# Substitutions in an antibody Fv against an Ogr/Delta-type zinc finger protein

Target, a zinc finger Ogr/Delta-type domain-containing protein from Candidatus Levybacteria: MKTNSPKCYQCGSELILVKRVTEKTEGSHFPQTLTIYRCSNISCQEEKDRQEEKRIKLKEEKEAEKERRVKARKNGHLK

Starting Fv: VH: QVQLVESGGGLVKPGGSLRLSCAASGFTFSRYDMTWIRQAPGQGLEWVSYIDSELGATYYADSVKGRFTISRDNAKNSLFLQMNSLRVEDTAVYYCARLQYSTGRLVWGQGTTVTVSS VL: DIQMTQSPSSLSASVGDRVTITCRASQSITGFLNWYQQKPGKAPKLLIYATSHLESGVPSRFSGSGSGTDFTLTISSLQPEDFATYYCQQLDPDPRITFGQGTRLEIK

Folding the sequences together gives this model.
């Protein structure tokens, strides 16, 4: 009888538990625990990491552009 | 290009305090776990402390628990280590390191030297 | 806690030799094992990550293998710039980083 290990949805390789952290809040009634798995296929995981980094940088560029436009409006260029 | 630059080391007497800083650039600091690792003169590498990027959860080696506090300021791309109740055995080069948790690999700064001596 | 024990603690070898350094974990590790090279006065430099994956810019004479509790770093033909101290490293998912005690590789 085979046991099913968690698998990567993109490449089918096994997932590896890489991080388990718990929110430390004294007095918190509902602390949160974060569990993170990564693909055991290094090439697959590195491509995912590259894509995520690219997505984050694009998001940061869009937020910076939005801030410049808001600041320009506040400096009295509109009535 | 990833850069990590530590500062704040120096000479301090036993029982004293120091605060180390690490300035990060060349990557999205808020997305990475960060860690401090130290190396006593002529000795190997010893993990000191870890701070998670998602929840800000902190972890410490038993040898420093209760005396050292790791923190980060994502707006300033900075990592800190507050070291209290320093002992002679805390004498070491302290490295700031970025951790990629998918592989556990580290990118290291240049280190800052802490000397605890009478 | 997982302990990482390197063997040997020090090693003398000649240019051109094949060198093998081992790292043994006190418990089976399910994550990845990484290898670093450190020269005096410098920060460690990553050589091998994820047990056997060569970091960009690292010469192909370096290789890594292993699983479970037993891991090896191999230098197929030792070069003058390879005389250094080598460390293995693992990451526990309950975030704890563990290093081996180091292996100092000296010229014979």
């Amino acid at each position: 009888m085979k046991t099913n290990s968690p698998k990567c949805y993109q490449c089918g390789s096994e997932l590896i538990l890489v991080k388990r952290v718990t929110e430390k809040t004294e007095g918190s009634h509902f602390p949160q625990t974060l569990t993170i798995y990564r693909c055991s296929n290094i090439s697959c995981q590195e491509e995912k990491d590259r894509q995520e980094e690219k997505r984050i940088k694009l998001k940061e560029e869009k937020e910076a552009e939005k801030e410049r436009r808001v600041k320009a409006r506040k400096n009295g260029h509109l009535k | 290009q990833v850069q990590l630059v530590e500062s704040g080391g120096g000479l301090v007497k036993p029982g004293g305090s120091l605060r180390l800083s690490c300035a990060a650039s060349g990557f999205t600091f808020s997305r990475y776990d960060m860690t401090w690792i130290r190396q006593a003169p002529g000795q190997g590498l010893e993990w000191v402390s870890y701070i998670d990027s998602e929840l800000g959860a902190t972890y410490y080696a038993d040898s420093v628990k209760g005396r050292f506090t790791i923190s980060r300021d994502n707006a300033k791309n900075s990592l800190f280590l507050q070291m209290n109740s320093l002992r002679v055995e805390d004498t070491a080069v302290y490295y700031c390191a970025r951790l990629q948790y998918s592989t556990g690999r580290l990118v290291w700064g240049q280190g800052t030297t802490v000397t605890v001596s009478s | 806690d997982i302990q990482m024990t390197q063997s040997p603690s020090s090693l003398s070898a000649s240019v051109g030799d094949r060198v093998t350094i081992t790292c043994r974990a006190s418990q089976s590790i399910t994550g990845f094992l990484n290898w670093y090279q450190q020269k005096p006065g410098k920060a460690p430099k990553l050589l091998i990550y994820a047990t056997s994956h060569l970091e960009s810019g690292v010469p192909s004479r370096f290789s890594g293998s292993g699983s479970g509790t037993d891991f090896t770093l191999t230098i197929s033909s030792l070069q003058p710039e390879d005389f250094a101290t080598y460390y293995c490293q693992q990451l526990d998912p309950d975030p704890r980083i563990t290093f081996g005690q180091g292996t100092r590789l000296e010229i014979k």

The site spans target strands carrying I16 to T22 and L34 to R38, plus a helical surface including I42, E46, D49 and I56. Binder residues are marked HC (heavy chain) or LC (light chain) and numbered sequentially along each chain. All structures and outcomes here are computed, not measured.

## 1. HC E54I

E to I at HC position 54 replaces a residue resting on target L34. Predicted binding hardly changes, and the parent sequence stays. Isoleucine keeps that contact, suggesting the charge is dispensable.

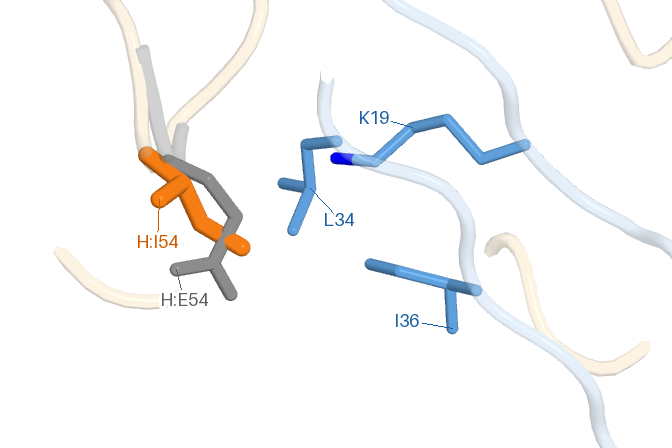
HC E54I, old side chain gray and new orange, with target K19, L34 and I36 in blue. In every panel, a dashed line is a polar contact in that particular model; the text follows the consensus of the predictions, so the two can differ.

## 2. HC R31D

R to D at HC position 31 replaces an arginine touching target I56, near the like-charged target R55. In this variant the modelled interaction is weakened, so arginine stays. Aspartate pairs with target K59, but lost bonds to target D49 and E46 elsewhere may outweigh that.

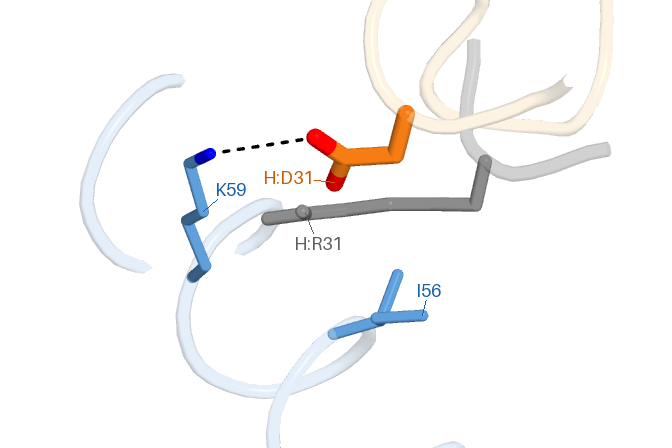
HC R31D with target I56 and K59.

## 3. HC S53W

S to W at HC position 53 enlarges a residue that grazes target K19. With tryptophan, predicted engagement is enhanced, and this becomes the parent sequence. Tryptophan also only grazes K19, while HC T28 gains contact with target E60 and HC Q100 loses its hydrogen bond to target D49. These contacts do not clearly explain the gain.

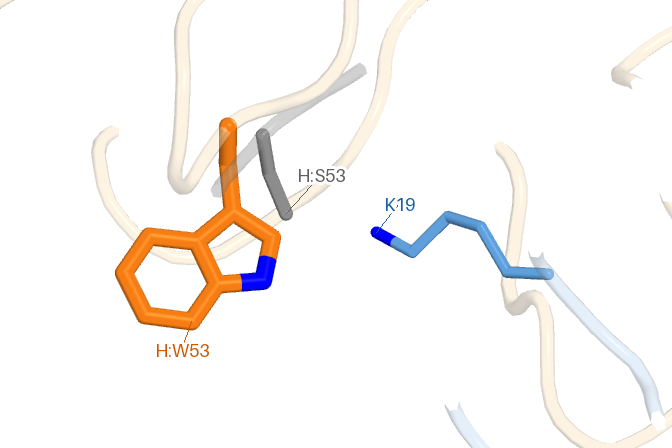
HC S53W with target K19.

## 4. LC F32E

F to E at LC position 32 replaces a ring that, in this parent, lightly brushes target S40. Next to the parent sequence, the variant is predicted to bind far worse and is dropped. Its placement is too uncertain to assign contacts. A charge may suit this spot poorly, since the starting ring lies against hydrophobic target I16 and I42.

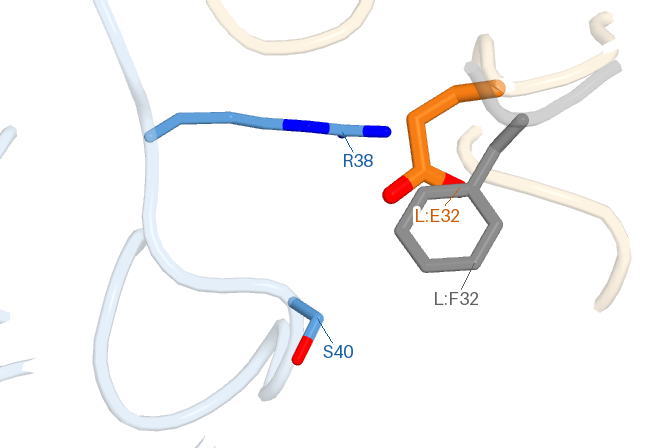
LC F32E laid onto the parent's pose, with target R38 and S40.

## 5. LC P95M

P to M at LC position 95 alters a contact with target V21. This is expected to leave the complex about as stable, and proline stays. Methionine meets target K19 instead, while HC Y50 replaces HC L55 against V21, perhaps compensating.

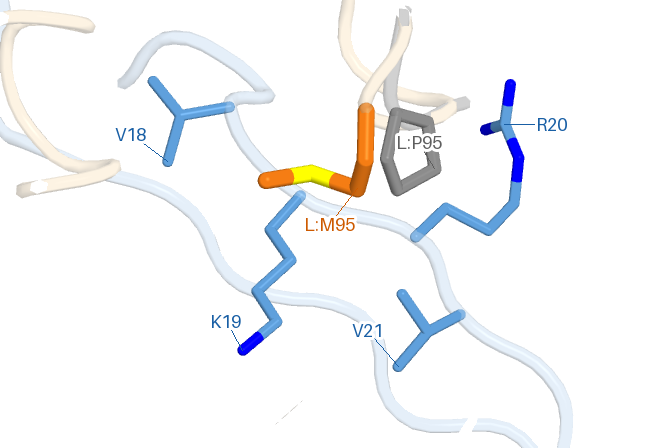
LC P95M with target V18, K19, R20 and V21.

## 6. HC Y101K and R105F

Y to K at HC position 101 accompanies R to F at HC position 105. The tyrosine contacts target V18, K19 and I36; the arginine pairs with target E46. Together they make little difference to predicted binding, and neither is kept. Lysine lies against target R38, and phenylalanine finds no lasting partner. A new salt bridge from HC E54 to target K19 may offset the losses.

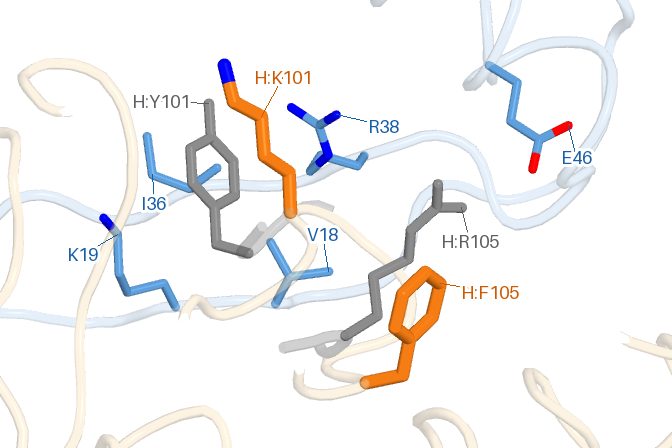
HC Y101K and R105F with target V18, K19, I36, R38 and E46.

## 7. HC S102K and LC G31S

S to K at HC position 102 comes with G to S at LC position 31. HC S102 touches target R38 and Q45 and hydrogen-bonds to target D49; the glycine skims target I16. The computed interaction weakens, and both are dropped. Lysine forms a salt bridge with D49 and the new serine grazes R38, but HC T28 loses target I56 and E60. Crowding by lysine is possible, though neither substitution is isolated.

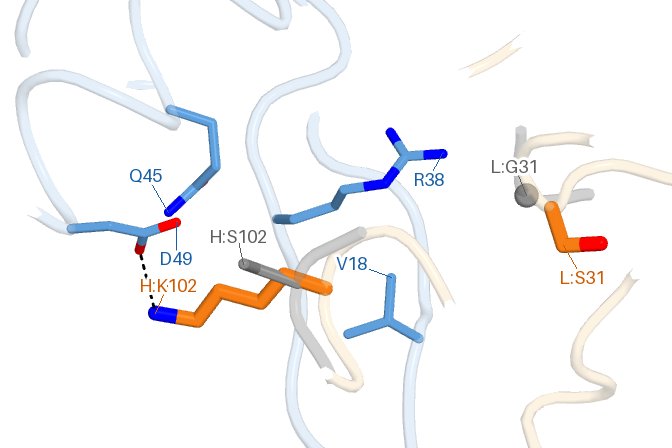
HC S102K and LC G31S with target V18, R38, Q45 and D49.

## 8. HC Y50R and T58S

Y to R at HC position 50 and T to S at HC position 58 replace residues that just reach target K19 and K24, respectively. With both, engagement is predicted to be impaired, so the parent sequence stays. Arginine puts positive charge beside K19, and serine has no stable contact. Repulsion is plausible, but the effects cannot be separated.

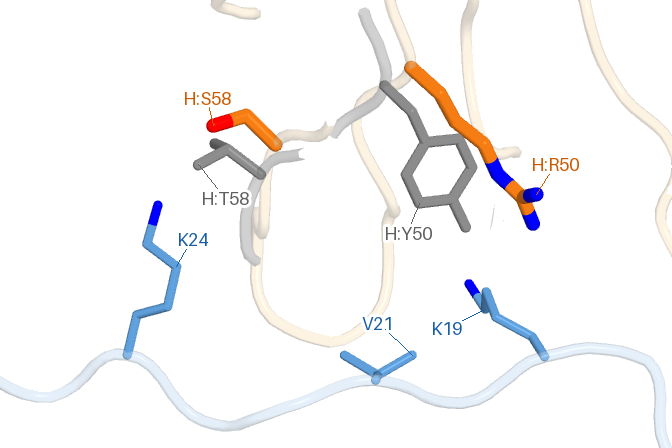
HC Y50R and T58S with target K19, V21 and K24.

## 9. HC L55I

L to I at HC position 55 reshapes a residue covering target V21, E23 and L34. The variant is modelled to bind about as well as its parent, and leucine stays. Isoleucine trades L34 for target T22 and Q32, apparently an even exchange.

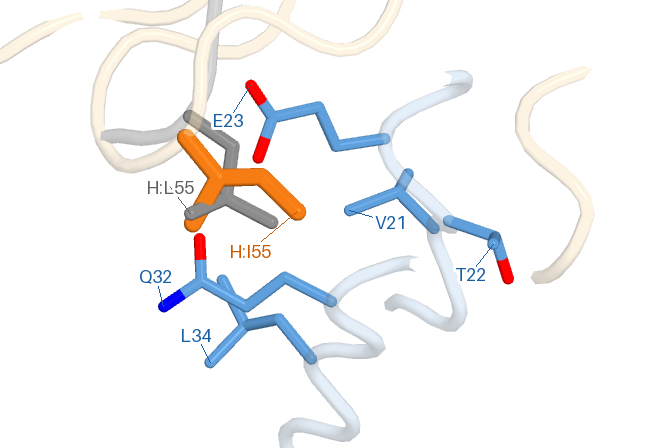
HC L55I with target V21, T22, E23, Q32 and L34.

## 10. HC R31A and Y101V

R to A at HC position 31 joins Y to V at HC position 101. Here the arginine pairs with target E52 and touches target I56; the tyrosine contacts target V18, K19 and I36. The pair is expected to strengthen the complex, and both enter the parent sequence. Alanine keeps I56, valine keeps V18 and K19, and HC T28 shifts to hydrogen-bond with target E53. Smaller side chains may let the loops settle better, though neither earns credit alone.

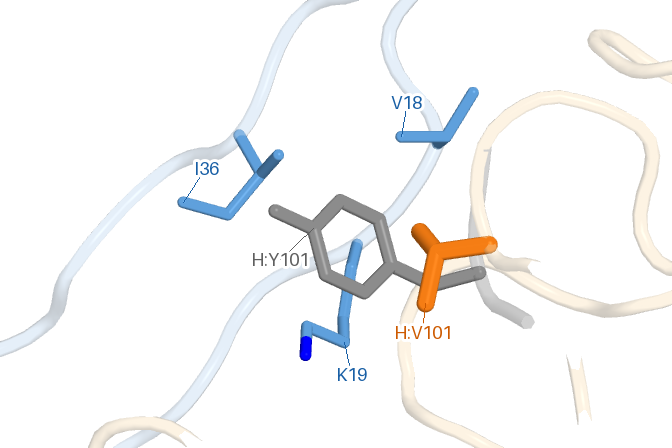
HC Y101V with target V18, K19 and I36.

## 11. LC Y49R

Y to R at LC position 49 replaces a framework residue hydrogen-bonded to target E46. It hurts predicted binding and is dropped. Arginine forms a salt bridge with E46 while HC R105 loses its own, suggesting competition for one carboxylate.

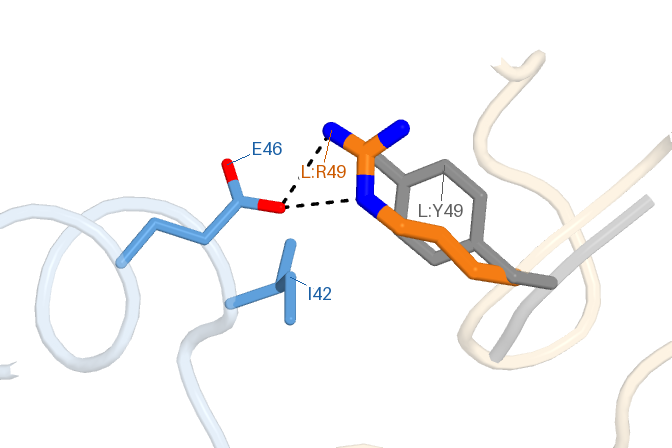
LC Y49R with target I42 and E46.

## 12. HC W53N

W to N at HC position 53 removes a ring now resting on target I56. The modelled interaction is strengthened, and this variant becomes the parent sequence. Asparagine hydrogen-bonds to target K19, a polar contact that neither serine nor tryptophan makes and a plausible source of the gain.

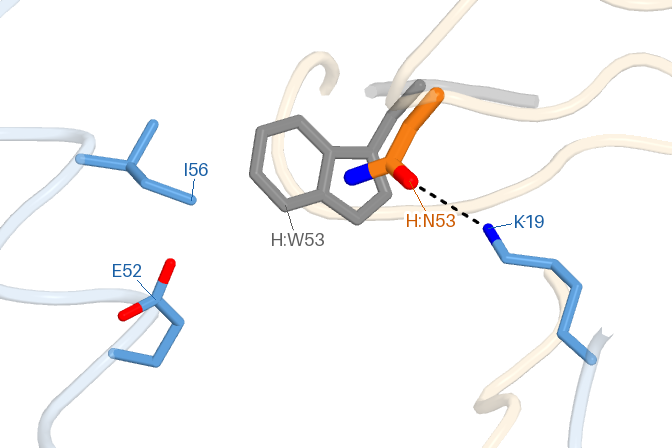
HC W53N with target K19, E52 and I56.

## 13. HC D33G

D to G at HC position 33 removes packing and a salt bridge with target K19. With glycine, engagement is expected to suffer, so aspartate stays. Glycine makes no lasting contact, and HC D52 and N53 also lose their bonds to K19. HC Y50 gains one, apparently too little to replace that network.

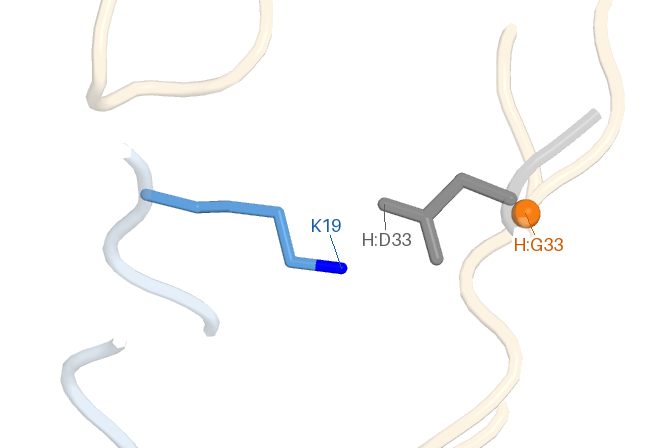
HC D33G with target K19.

## 14. HC T28S and D52N

T to S at HC position 28 accompanies D to N at HC position 52. The threonine contacts target E53, I56 and K57; the aspartate pairs with target K19 and touches target V21. Against the parent sequence, predicted binding is far worse, and neither is kept. Serine retains only E53, asparagine only V21, and HC N53 loses its bond to K19. Lost charge pairing and reduced helix packing may both contribute.

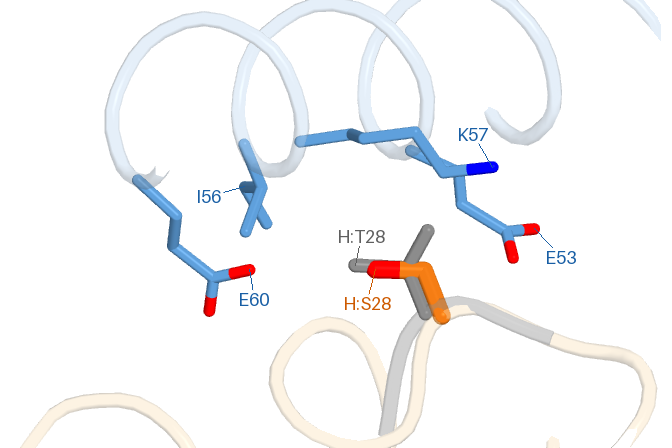
HC T28S with target E53, I56, K57 and E60.

## 15. HC S102T

S to T at HC position 102 adds a methyl group to a residue contacting target R38, Q45 and D49. This is expected to weaken the complex, so serine stays. Threonine keeps those partners and presses against D49, while LC F32 loses target I16 and S40. As with lysine, extra bulk may shift the fit elsewhere.

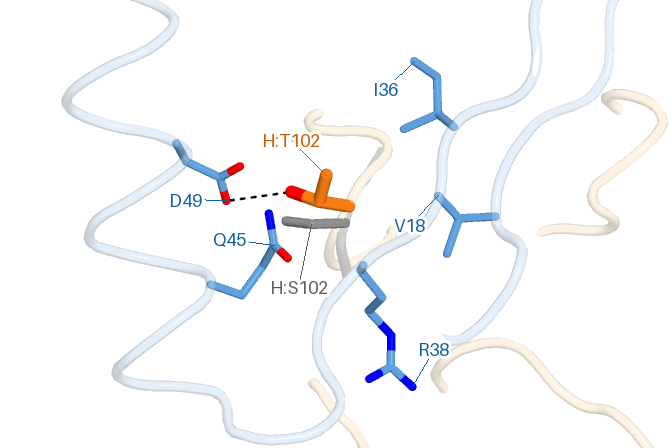
HC S102T with target V18, I36, R38, Q45 and D49.

## 16. HC S30Y

S to Y at HC position 30 replaces a hydrogen-bond partner of target E60. It hurts modelled binding and is dropped. Tyrosine only skims target I56 and E60, and HC T28 loses target E53 and K57, suggesting the ring unseats this loop.

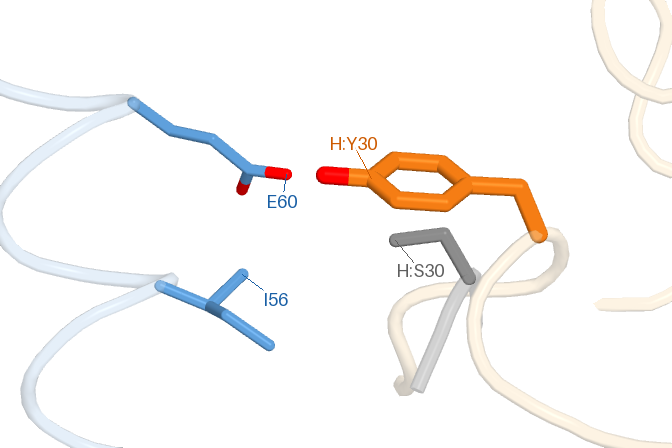
HC S30Y with target I56 and E60.

## 17. HC D33N

D to N at HC position 33 neutralizes a salt-bridge partner of target K19. The predicted interaction is greatly weakened, and aspartate stays. Asparagine hydrogen-bonds to K19, but HC N53 no longer does. Together with the glycine variant, this suggests the charge matters, though the contacts do not explain why asparagine costs more.

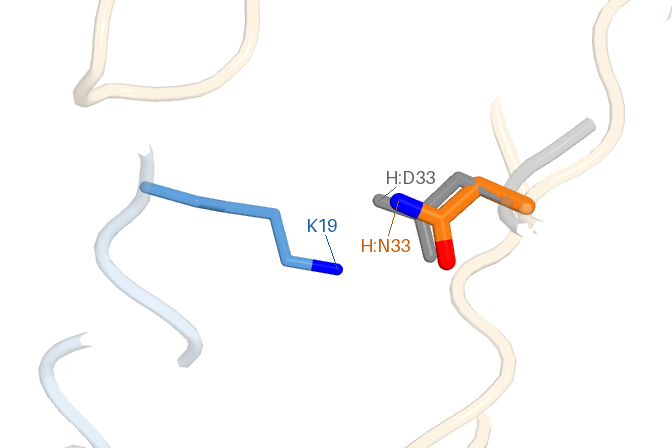
HC D33N with target K19.

## Resulting design

The best design carries HC R31A, S53N and Y101V: VH: QVQLVESGGGLVKPGGSLRLSCAASGFTFSAYDMTWIRQAPGQGLEWVSYIDNELGATYYADSVKGRFTISRDNAKNSLFLQMNSLRVEDTAVYYCARLQVSTGRLVWGQGTTVTVSS VL: DIQMTQSPSSLSASVGDRVTITCRASQSITGFLNWYQQKPGKAPKLLIYATSHLESGVPSRFSGSGSGTDFTLTISSLQPEDFATYYCQQLDPDPRITFGQGTRLEIK

It is predicted to bind far better than the starting Fv, with a confidently modelled interface.

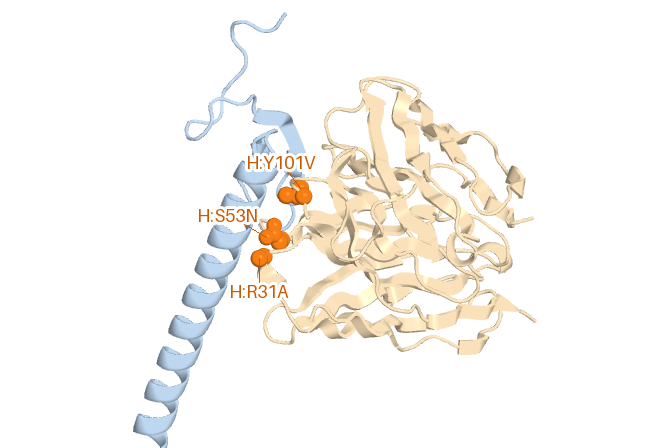
The whole final complex, target pale blue and binder pale orange, with side chains that differ from the start as orange spheres.

## What this target wants from a binder

The predictions favor acidic and polar partners around target K19: aspartates at HC 33 and 52, and asparagine at HC 53. The case for charge is clearest at HC 33, since HC 52 changes only in a pair.

Along the target helix, they favor small residues: HC T28 at target E53, HC S30 at target E60 and HC S102 at target D49. HC A31 and V101 are favored in combination. On the light chain, they prefer phenylalanine at LC 32, against target I16 and I42, and tyrosine at LC 49, bonded to target E46. HC 54, HC 55 and LC 95 tolerate the hydrophobic replacements tried.

The predictions argue against removing negative charge near target K19, enlarging HC 30 or 102, placing an acid at LC 32 and, less certainly, placing a positive charge at HC 50. A new salt bridge is not enough: variants forming one at HC 31, HC 102 or LC 49 all lose contacts elsewhere and are predicted to bind worse.